Side-chain swaps in an antibody Fv against a Segetibacter DUF4440 protein

The target is a DUF4440 domain-containing protein from Segetibacter: MRDKILIMLLMVSSISVNAQTFSVEERKVNEVIIKMFDGIAELDFSKISKNATKDMIVLESGAIWNLDSLTARLAPLKKTDFKRTNKLDFIKTEVKANTAWVYYNNTAEMLINGKPRNANWLESAVLVKEGNDWKIKLLHSTTVKPNK

The starting heavy and light chains, each numbered sequentially, are: VH: DVQLQESGPSLVKPSQTLSLTCSVTGDSVTSDAWSWIRKFPGNRLEYMGYVTALGNAYYNPSLKSRISITRDTSKNQYYLDLNSVTTEDTATYYCANGSGVYWGQGTLVTVSA VL: DIVLTQSPATLSVTPGNSVSLSCRASQSIYTLLHWYQQKSHESPRLLIKFASTLESGIPSRFSGSGSGTDFTLSINSVETEDFGMYFCQQTYVQIDTFGGGTKLEIK

The two are predicted to dock like this:
């Protein structure tokens, strides 16, 4: 069982998201975050990599991961009965030129072979614009325990 | 020390159903995914499909209309049924766990009139 | 379908020499590529998982490298027990595929 992988797993969010509080460009940035976690939930490594820079780094629980290690940690879930639901709650997105940074709450309920798991994270991300596409360059997750 | 062993007929006639059993010891069939793989004459391997810890099955699209993988948790076994076989289904059939660490010894099935 | 192309089809080597076996994927599979050995009358044996991680109990003369589409299995100082078939396998999509194999034989 990969508890650390599960902590990072997020759902297809219905993040039609506070469009009233985000500009057009900020919504594009938020959508990249949504699509990244959609890829994680679907175990669709093409979708994960499409929304990331080639050198994307993930910081989680004192470890540094890259796309290769992330996909290798998620791959065993492909042959499980994996389902998830979660919600992304974007707190703030800022864009300056070709750089963006964002932080958000992330809440997940997961089933792995019928066994429920719940997770809460406070996360931040840095994105860069490659051509016309925003890509995640850095993702940092901190775990929020139910009892705080 | 997980062990897998295939059992079933060594000869099946064309148009019949090939039915094989994999007996699992040292682990529960509900604790892992379990696969069927076959090796044709000429050393080509084909992944046929698998059944998950909850009993959901997933199949190679090339076999989807003909294949069924099921299990019996009380006997700690899982099964392959391949319908409407032809001589091109002649192969050595292996059961294996999802990670490919544990394999059965393999069983040769010949499809011949 | 993800096609794995192994080359060469046959590789002849004198024991003690080193060899490299190639596996090329038709699209990027990151590091989700695994290597198996199969000797005559035996079941496949997992050697390398996730492109470069040696499976427990496998001799250190075996190593794997690569990411994306190009992968290599290396055997340093081939021993007589190493002769047989070698297969690569991808686990990137839900249904695995195998390469066509490389036969390693005595020169």
């Amino acid at each position: 069982m990969r508890d650390k992988i599960l902590i990072m797993l997020l759902m297809v969010s219905s993040i039609s998201v506070n469009a009233q509080t985000f500009s057009v460009e900020e919504r594009k940035v938020n959508e990249v975050i949504i699509k990244m976690f959609d890829g994680i939930a679907e175990l669709d490594f093409s979708k994960i990599s499409k929304n990331a820079t080639k050198d994307m780094i993930v910081l989680e629980s004192g470890a540094i991961w890259n796309l290769d290690s992330l996909t290798a940690r998620l791959a065993p879930l492909k042959k499980t009965d994996f389902k998830r639901t979660n919600k992304l709650d974007f707190i703030k997105t800022e864009v300056k030129a070709n750089t963006a940074w964002v932080y958000y709450n992330n809440t997940a309920e997961m089933l792995i072979n019928g066994k429920p798991r719940n997770a809460n994270w406070l996360e931040s991300a840095v994105l860069v614009k490659e051509g016309n596409d925003w890509k995640i360059k850095l993702l940092h997750s901190t775990t929020v325990k139910p009892n705080k | 020390d997980v062990q897998l062993q295939e059992s079933g007929p060594s000869l099946v006639k064309p148009s019949q159903t090939l039915s094989l059993t994999c007996s699992v010891t040292g682990d529960s069939v509900t604790s892992d995914a379990w696969s069927w793989i076959r090796k044709f004459p000429g050393n080509r391997l084909e992944y046929m499909g698998y059944v998950t810890a909850l009993g959901n099955a997933y199949y190679n699209p090339s076999l989807k209309s003909r294949i069924s993988i099921t299990r019996d948790t009380s006997k700690n076994q899982y099964y392959l049924d391949l319908n409407s076989v032809t001589t091109e289904d002649t192969a050595t059939y292996y059961c294996a766990n999802g990670s490919g660490v544990y394999w059965g010894q393999g069983t040769l099935v010949t499809v011949s009139a | 379908d993800i096609v794995l192309t192994q080359s060469p089809a046959t590789l002849s080597v004198t024991p003690g020499n080193s060899v490299s076996l190639s596996c090329r994927a038709s699209q990027s599979i990151y590091t989700l590529l695994h290597w198996y050995q199969q000797k005559s009358h035996e079941s496949p044996r997992l050697l390398i998982k996730f492109a470069s991680t040696l499976e427990s109990g496998i001799p250190s003369r075996f190593s794997g490298s690569g990411s994306g589409t190009d992968f290599t299995l290396s055997i340093n100082s081939v021993e007589t027990e190493d002769f047989g078939m070698y297969f690569c396998q991808q686990t990137y999509v839900q249904i695995d595929t195998f390469g066509g194999g490389t036969k390693l034989e005595i020169k």

Every structure and every effect on binding described here comes from computation, not experiment.

Step 1. Introduced into heavy CDR-H2, alanine 53 to threonine gives a lower predicted affinity. Ala53 rests against Asn113 in a target loop, whereas the threonine variant cannot be placed reliably. The spot may have little room for more than a methyl group, and Ala53 stays.

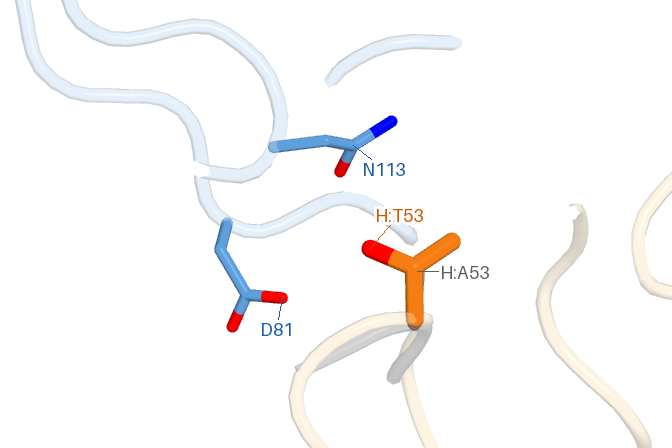
Heavy alanine 53 to threonine near the target's Asp81 and Asn113, with the old side chain gray, the new one orange and target residues blue. Dashes in these pictures mark polar contacts in a single prediction; the text counts only contacts that most of the models share.

Step 2. With heavy tyrosine 50 to isoleucine in place, the binder is predicted to fall far behind the working design. This CDR-H2 tyrosine hydrogen-bonds to the backbone of the target's Lys78 and lies against its Lys79. Isoleucine has neither a hydroxyl nor a flat ring, which may explain why no dependable pose emerges. Tyr50 is kept.

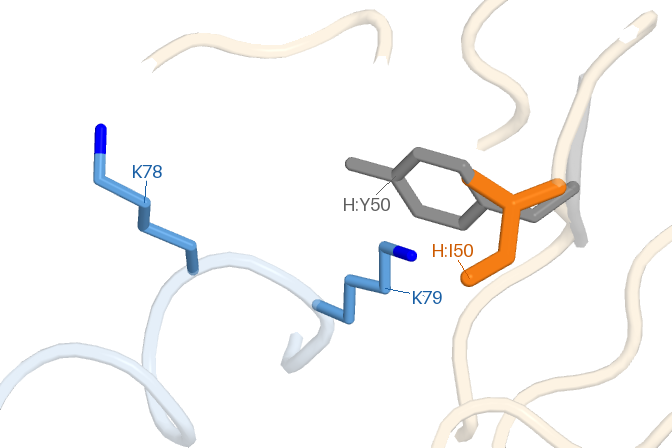
Heavy tyrosine 50 to isoleucine, overlaid on the earlier pose, with the target's Lys78 and Lys79.

Step 3. The light tyrosine 92 to phenylalanine variant's predicted affinity stays about level with the working design's. In CDR-L3, the new ring still meets the target's Phe45, and the main chain still bonds to its Lys78. Only the hydrogen bond to the backbone of target Ser46 goes, so the hydroxyl seems dispensable. With nothing gained, Tyr92 remains.

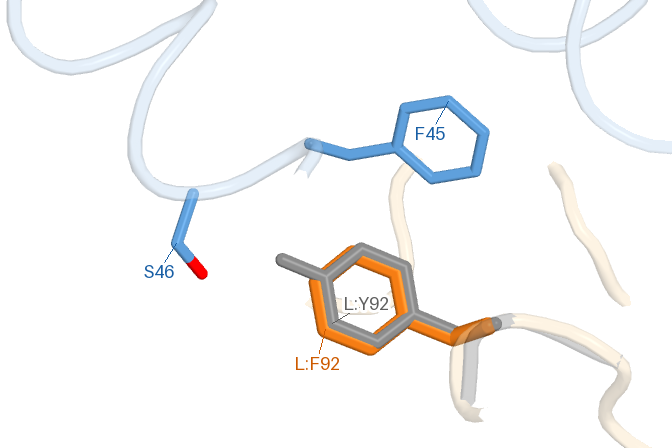
Light tyrosine 92 to phenylalanine beside the target's Phe45 and Ser46.

Step 4. Following heavy tyrosine 50 to methionine, the target is expected to be bound far more weakly than by the working design. Methionine is long and flexible but cannot donate tyrosine's hydrogen bond to the target's Lys78 backbone, and the binding position becomes uncertain. Hydrophobic bulk alone appears insufficient beside target Lys79, and the swap is dropped.

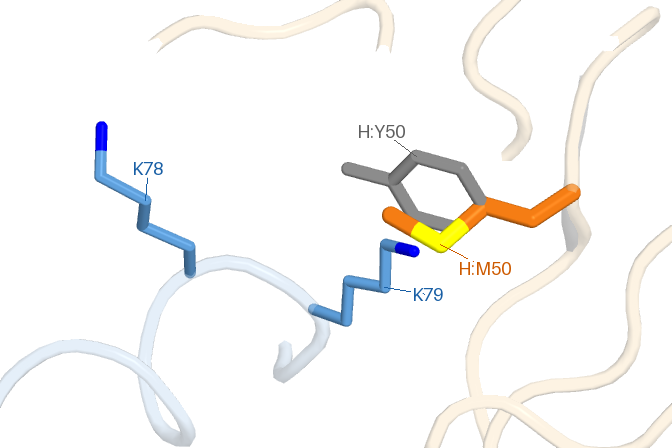
Heavy tyrosine 50 to methionine, superimposed on the earlier pose, with the target's Lys78 and Lys79.

Step 5. Heavy leucine 54 to tyrosine is worth a look, because it sharply impairs predicted binding. Leu54, in CDR-H2, nestles against the target's Asp81 and Asn113 while its backbone hydrogen-bonds to that aspartate. The variant has no trustworthy pose, perhaps because a long, rigid ring does not fit between these target loops. Leucine is retained.

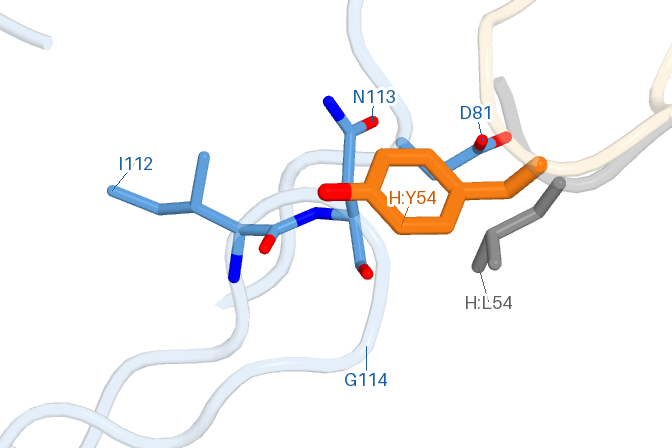
Heavy leucine 54 to tyrosine, laid onto the earlier pose, with the target's Asp81, Ile112, Asn113 and Gly114.

Step 6. Light aspartate 96 to tryptophan is likely a major setback for predicted affinity. Asp96, in CDR-L3, forms a salt bridge with the target's Lys79. Tryptophan removes the negative charge and adds considerable bulk, either of which could account for the poorly defined complex. Asp96 stays.

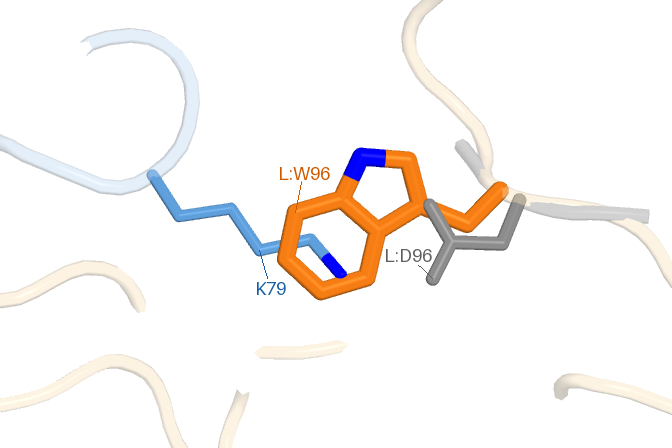
Light aspartate 96 to tryptophan, overlaid on the earlier pose, with the target's Lys79.

Step 7. Introduced into light CDR-L1, leucine 32 to threonine gives a reduced computed affinity. Leu32 touches Phe45 and Ala75, a nonpolar patch on the target's helices. Threonine is shorter and more polar, so it probably covers this patch less well, although its placement is too uncertain to show that. The swap is set aside.

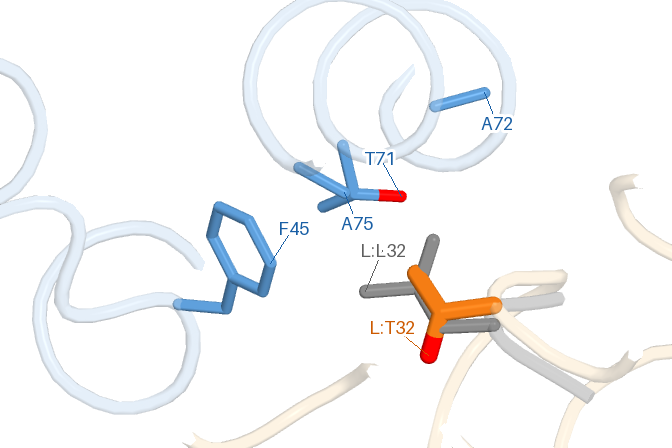
Light leucine 32 to threonine with the target's Phe45, Thr71, Ala72 and Ala75.

Step 8. With light threonine 31 to alanine in place, the binder is predicted to outbind the working design. Either residue at this CDR-L1 position contacts the target's Asp68, but neighboring light Leu32 now also reaches target Thr71 and Ala72. The smaller side chain may let the loop settle closer to the helix. Ala31 joins the working design.

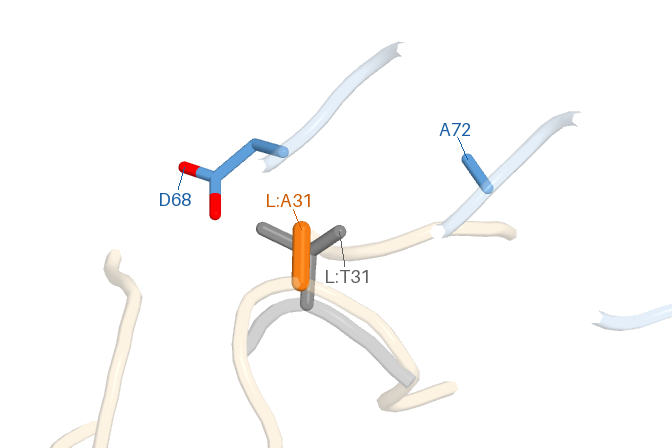
Light threonine 31 to alanine beside the target's Asp68 and Ala72.

Step 9. The light aspartate 96 to tyrosine variant's predicted affinity sinks far below the working design's. Tyrosine's hydroxyl cannot replace the charge that pairs with the target's Lys79, and no reliable pose results. Like tryptophan, it is both neutral and large, so lost charge and crowding cannot be told apart. Asp96 is kept.

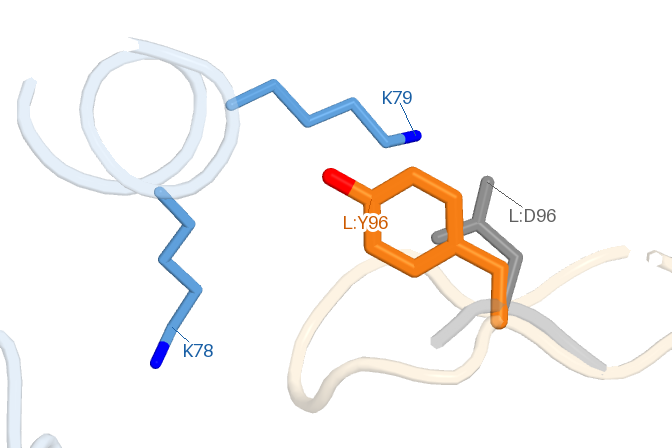
Light aspartate 96 to tyrosine, superimposed on the earlier pose, with the target's Lys78 and Lys79.

Step 10. Following heavy tyrosine 50 to threonine, the target is expected to be held much less tightly. Threonine only grazes the target's Lys79 and makes no bond to its Lys78 backbone. Heavy framework Tyr47 trades its hydrogen bond to Lys79 for simple packing, while heavy Thr52 and Leu54 pick up target Thr80 and Gly114, respectively. These additions do not compensate. Together with isoleucine and methionine, threonine suggests that the site needs tyrosine's combination of ring, reach and hydroxyl, so Tyr50 remains.

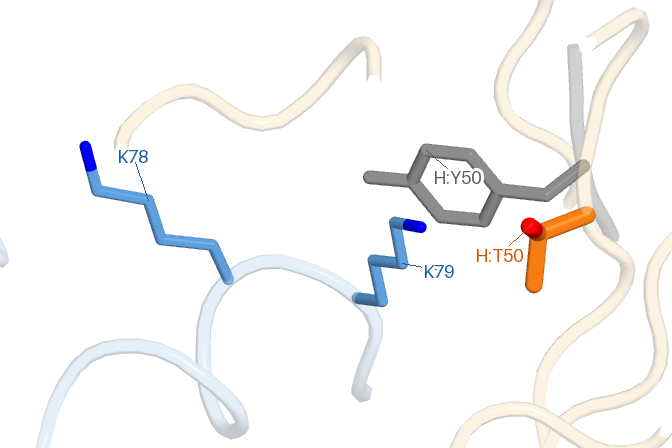
Heavy tyrosine 50 to threonine near the target's Lys78 and Lys79.

Step 11. Light leucine 32 to asparagine merits a look, because it weakens predicted binding. Asparagine hydrogen-bonds to the target's Thr71 but gives up leucine's packing across Phe45, Thr71, Ala72 and Ala75. The residues are similar in size, so the polar bond seems a poor exchange for nonpolar coverage. Leu32 stays.

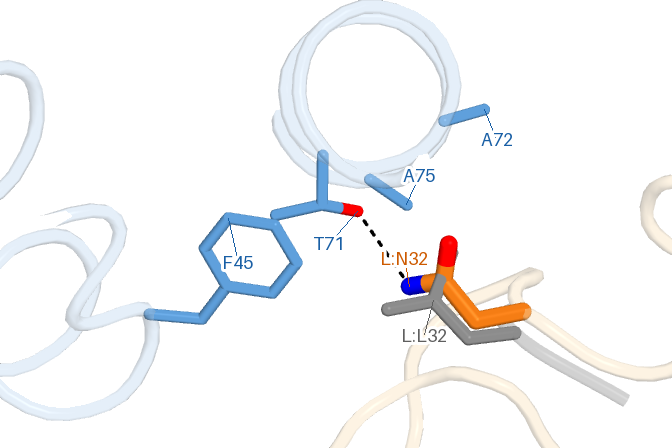
Light leucine 32 to asparagine with the target's Phe45, Thr71, Ala72 and Ala75.

Step 12. Light leucine 32 to phenylalanine is likely a severe loss in computed affinity. Leucine's fit against the target's Phe45, Thr71, Ala72 and Ala75 gives way to an unresolved pose. Phenylalanine is hydrophobic too, but may be too large or rigid. With the threonine and asparagine results, this suggests that shape matters here as well as polarity. The swap is discarded.

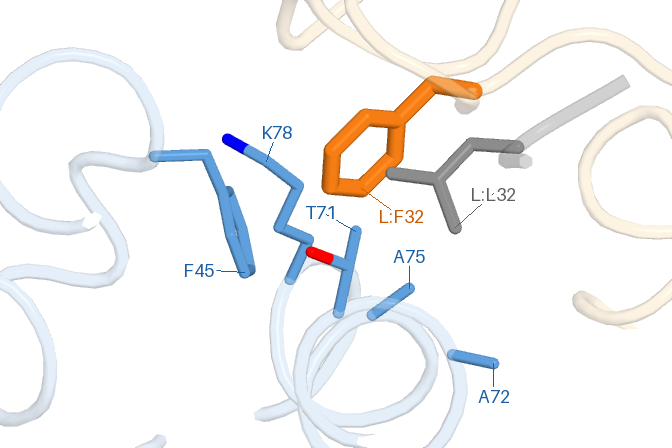
Light leucine 32 to phenylalanine with the target's Phe45, Thr71, Ala72, Ala75 and Lys78.

Step 13. Introduced into heavy CDR-H2, threonine 52 to isoleucine gives a greatly diminished predicted affinity. Thr52 touches and hydrogen-bonds to the target's Asp81, whereas isoleucine merely leans on Asp81 and Lys79. Heavy Tyr50 also loses its bond to the target's Lys78 backbone, heavy Ala53 leaves target Asn113, and the heavy Leu54 backbone releases Asp81. The small hydroxyl-bearing residue apparently helps seat the whole loop, and it is retained.

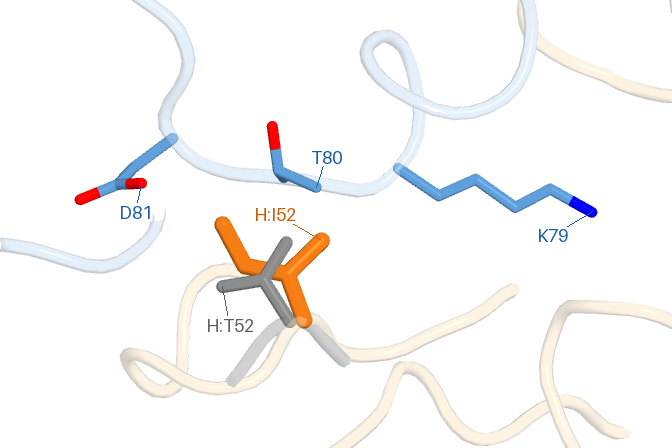
Heavy threonine 52 to isoleucine beside the target's Lys79, Thr80 and Asp81.

Step 14. With heavy alanine 53 to asparagine in place, the binder is predicted to underperform the working design. Asparagine still touches the target's Asn113, and heavy Leu54 and Asn56 gain packing on target Gly114 and Asp81, respectively. However, the Leu54 backbone no longer bonds to Asp81. A larger residue may nudge the loop out of position, which would also fit the threonine result. Ala53 remains.

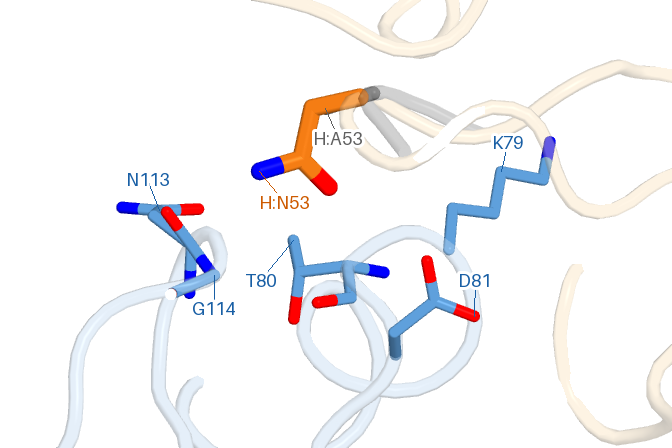
Heavy alanine 53 to asparagine with the target's Lys79, Thr80, Asp81, Asn113 and Gly114.

Step 15. The light valine 93 to lysine variant's predicted affinity rises above the working design's. Both residues in this CDR-L3 position only brush the target's Lys78, and heavy Tyr47 loses its hydrogen bond to target Lys79. The contacts do not explain the gain. Lys93 is carried forward alongside light Ala31.

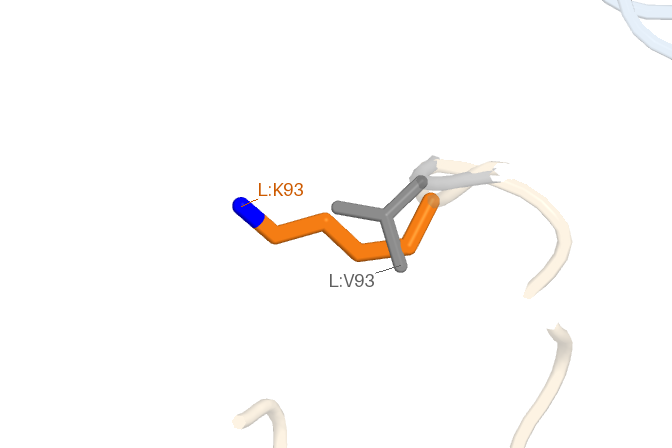
Light valine 93 to lysine, with no target residue near enough to be drawn.

Step 16. Following light tyrosine 30 to isoleucine, the target is expected to be bound about as well as by the working design. Tyr30, in CDR-L1, lies against the target's Phe45 and Ser49, hydrogen-bonding to the backbone of the former and to the latter. Isoleucine instead meets target Leu67, Asp68 and Thr71. Hydrogen bonds appear from heavy Tyr47 and the heavy Gly98 backbone to target Lys79, and from light Tyr92 to the target's Ser46 backbone, while light Leu32 slips off Thr71 and Ala72. Gains and losses seem to cancel, and the swap is not adopted.

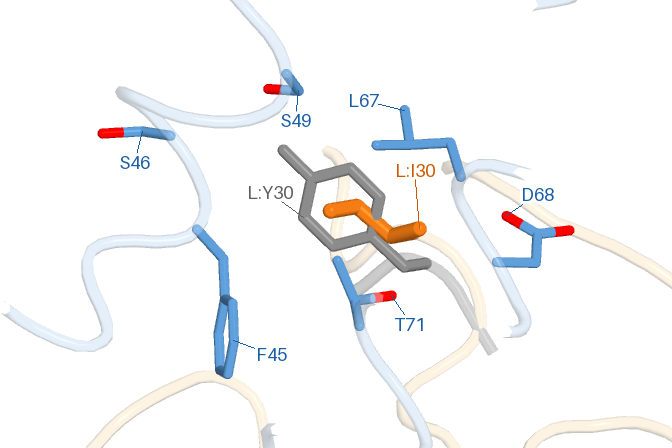
Light tyrosine 30 to isoleucine with the target's Phe45, Ser46, Ser49, Leu67, Asp68 and Thr71.

Step 17. Light tyrosine 30 to phenylalanine is worth a look, because it improves predicted binding. The hydrogen bonds go, but the ring keeps the target's Phe45 and Ser49 and also reaches Leu67, Asp68 and Thr71, the surface isoleucine touches. Without a hydroxyl to satisfy, the ring may be free to span both patches, where tyrosine and isoleucine each cover only part. Phe30 enters the working design.

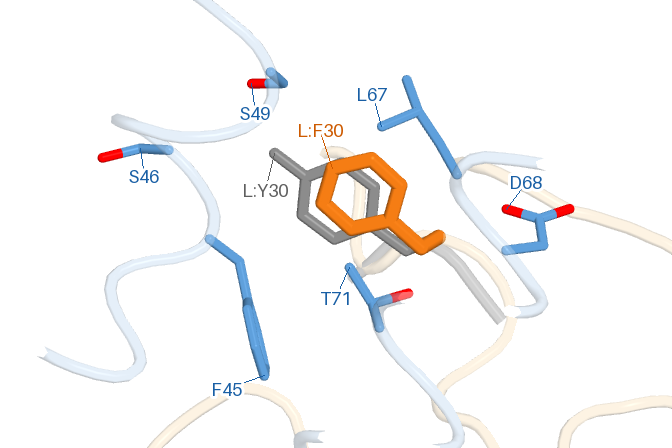
Light tyrosine 30 to phenylalanine with the target's Phe45, Ser46, Ser49, Leu67, Asp68 and Thr71.

The best design overall carries three light-chain swaps: threonine 31 to alanine, valine 93 to lysine and tyrosine 30 to phenylalanine. Its interface is modelled with confidence, and it is predicted to bind far better than the starting design.

Its sequences are: VH: DVQLQESGPSLVKPSQTLSLTCSVTGDSVTSDAWSWIRKFPGNRLEYMGYVTALGNAYYNPSLKSRISITRDTSKNQYYLDLNSVTTEDTATYYCANGSGVYWGQGTLVTVSA VL: DIVLTQSPATLSVTPGNSVSLSCRASQSIFALLHWYQQKSHESPRLLIKFASTLESGIPSRFSGSGSGTDFTLSINSVETEDFGMYFCQQTYKQIDTFGGGTKLEIK

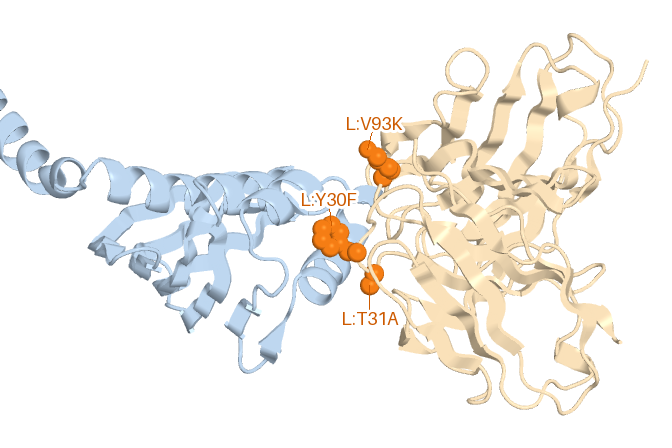
The whole final complex, with the target pale blue, the binder pale orange and the side chains that differ from the start as orange spheres.

Around the target's Lys78, Lys79 and Asp81, the predictions favor precise polar partners. Light Asp96 supplies a negative charge for Lys79, heavy Tyr50 lies along that lysine while bonding to the Lys78 backbone, and heavy Thr52, Asn56 and the Leu54 backbone hydrogen-bond to Asp81. Beside target Asn113, small Ala53 and aliphatic Leu54 are preferred in the heavy chain.

On the target's helical surface, from Phe45 and Ser49 across to Leu67, Thr71 and Ala75, the predictions favor well-fitted nonpolar side chains from the light chain: phenylalanine at 30, alanine at 31 and leucine at 32. Light position 92 accepts either tyrosine or phenylalanine against Phe45, and lysine is favored over valine at light 93 for reasons that remain unclear.

The predictions argue against large aromatics at light 32, light 96 or heavy 54, polar residues at light 32, and added bulk at heavy 53. They also discourage exchanging heavy Tyr50 for a nonaromatic residue, or heavy Thr52 for one that cannot hydrogen-bond to the target's Asp81.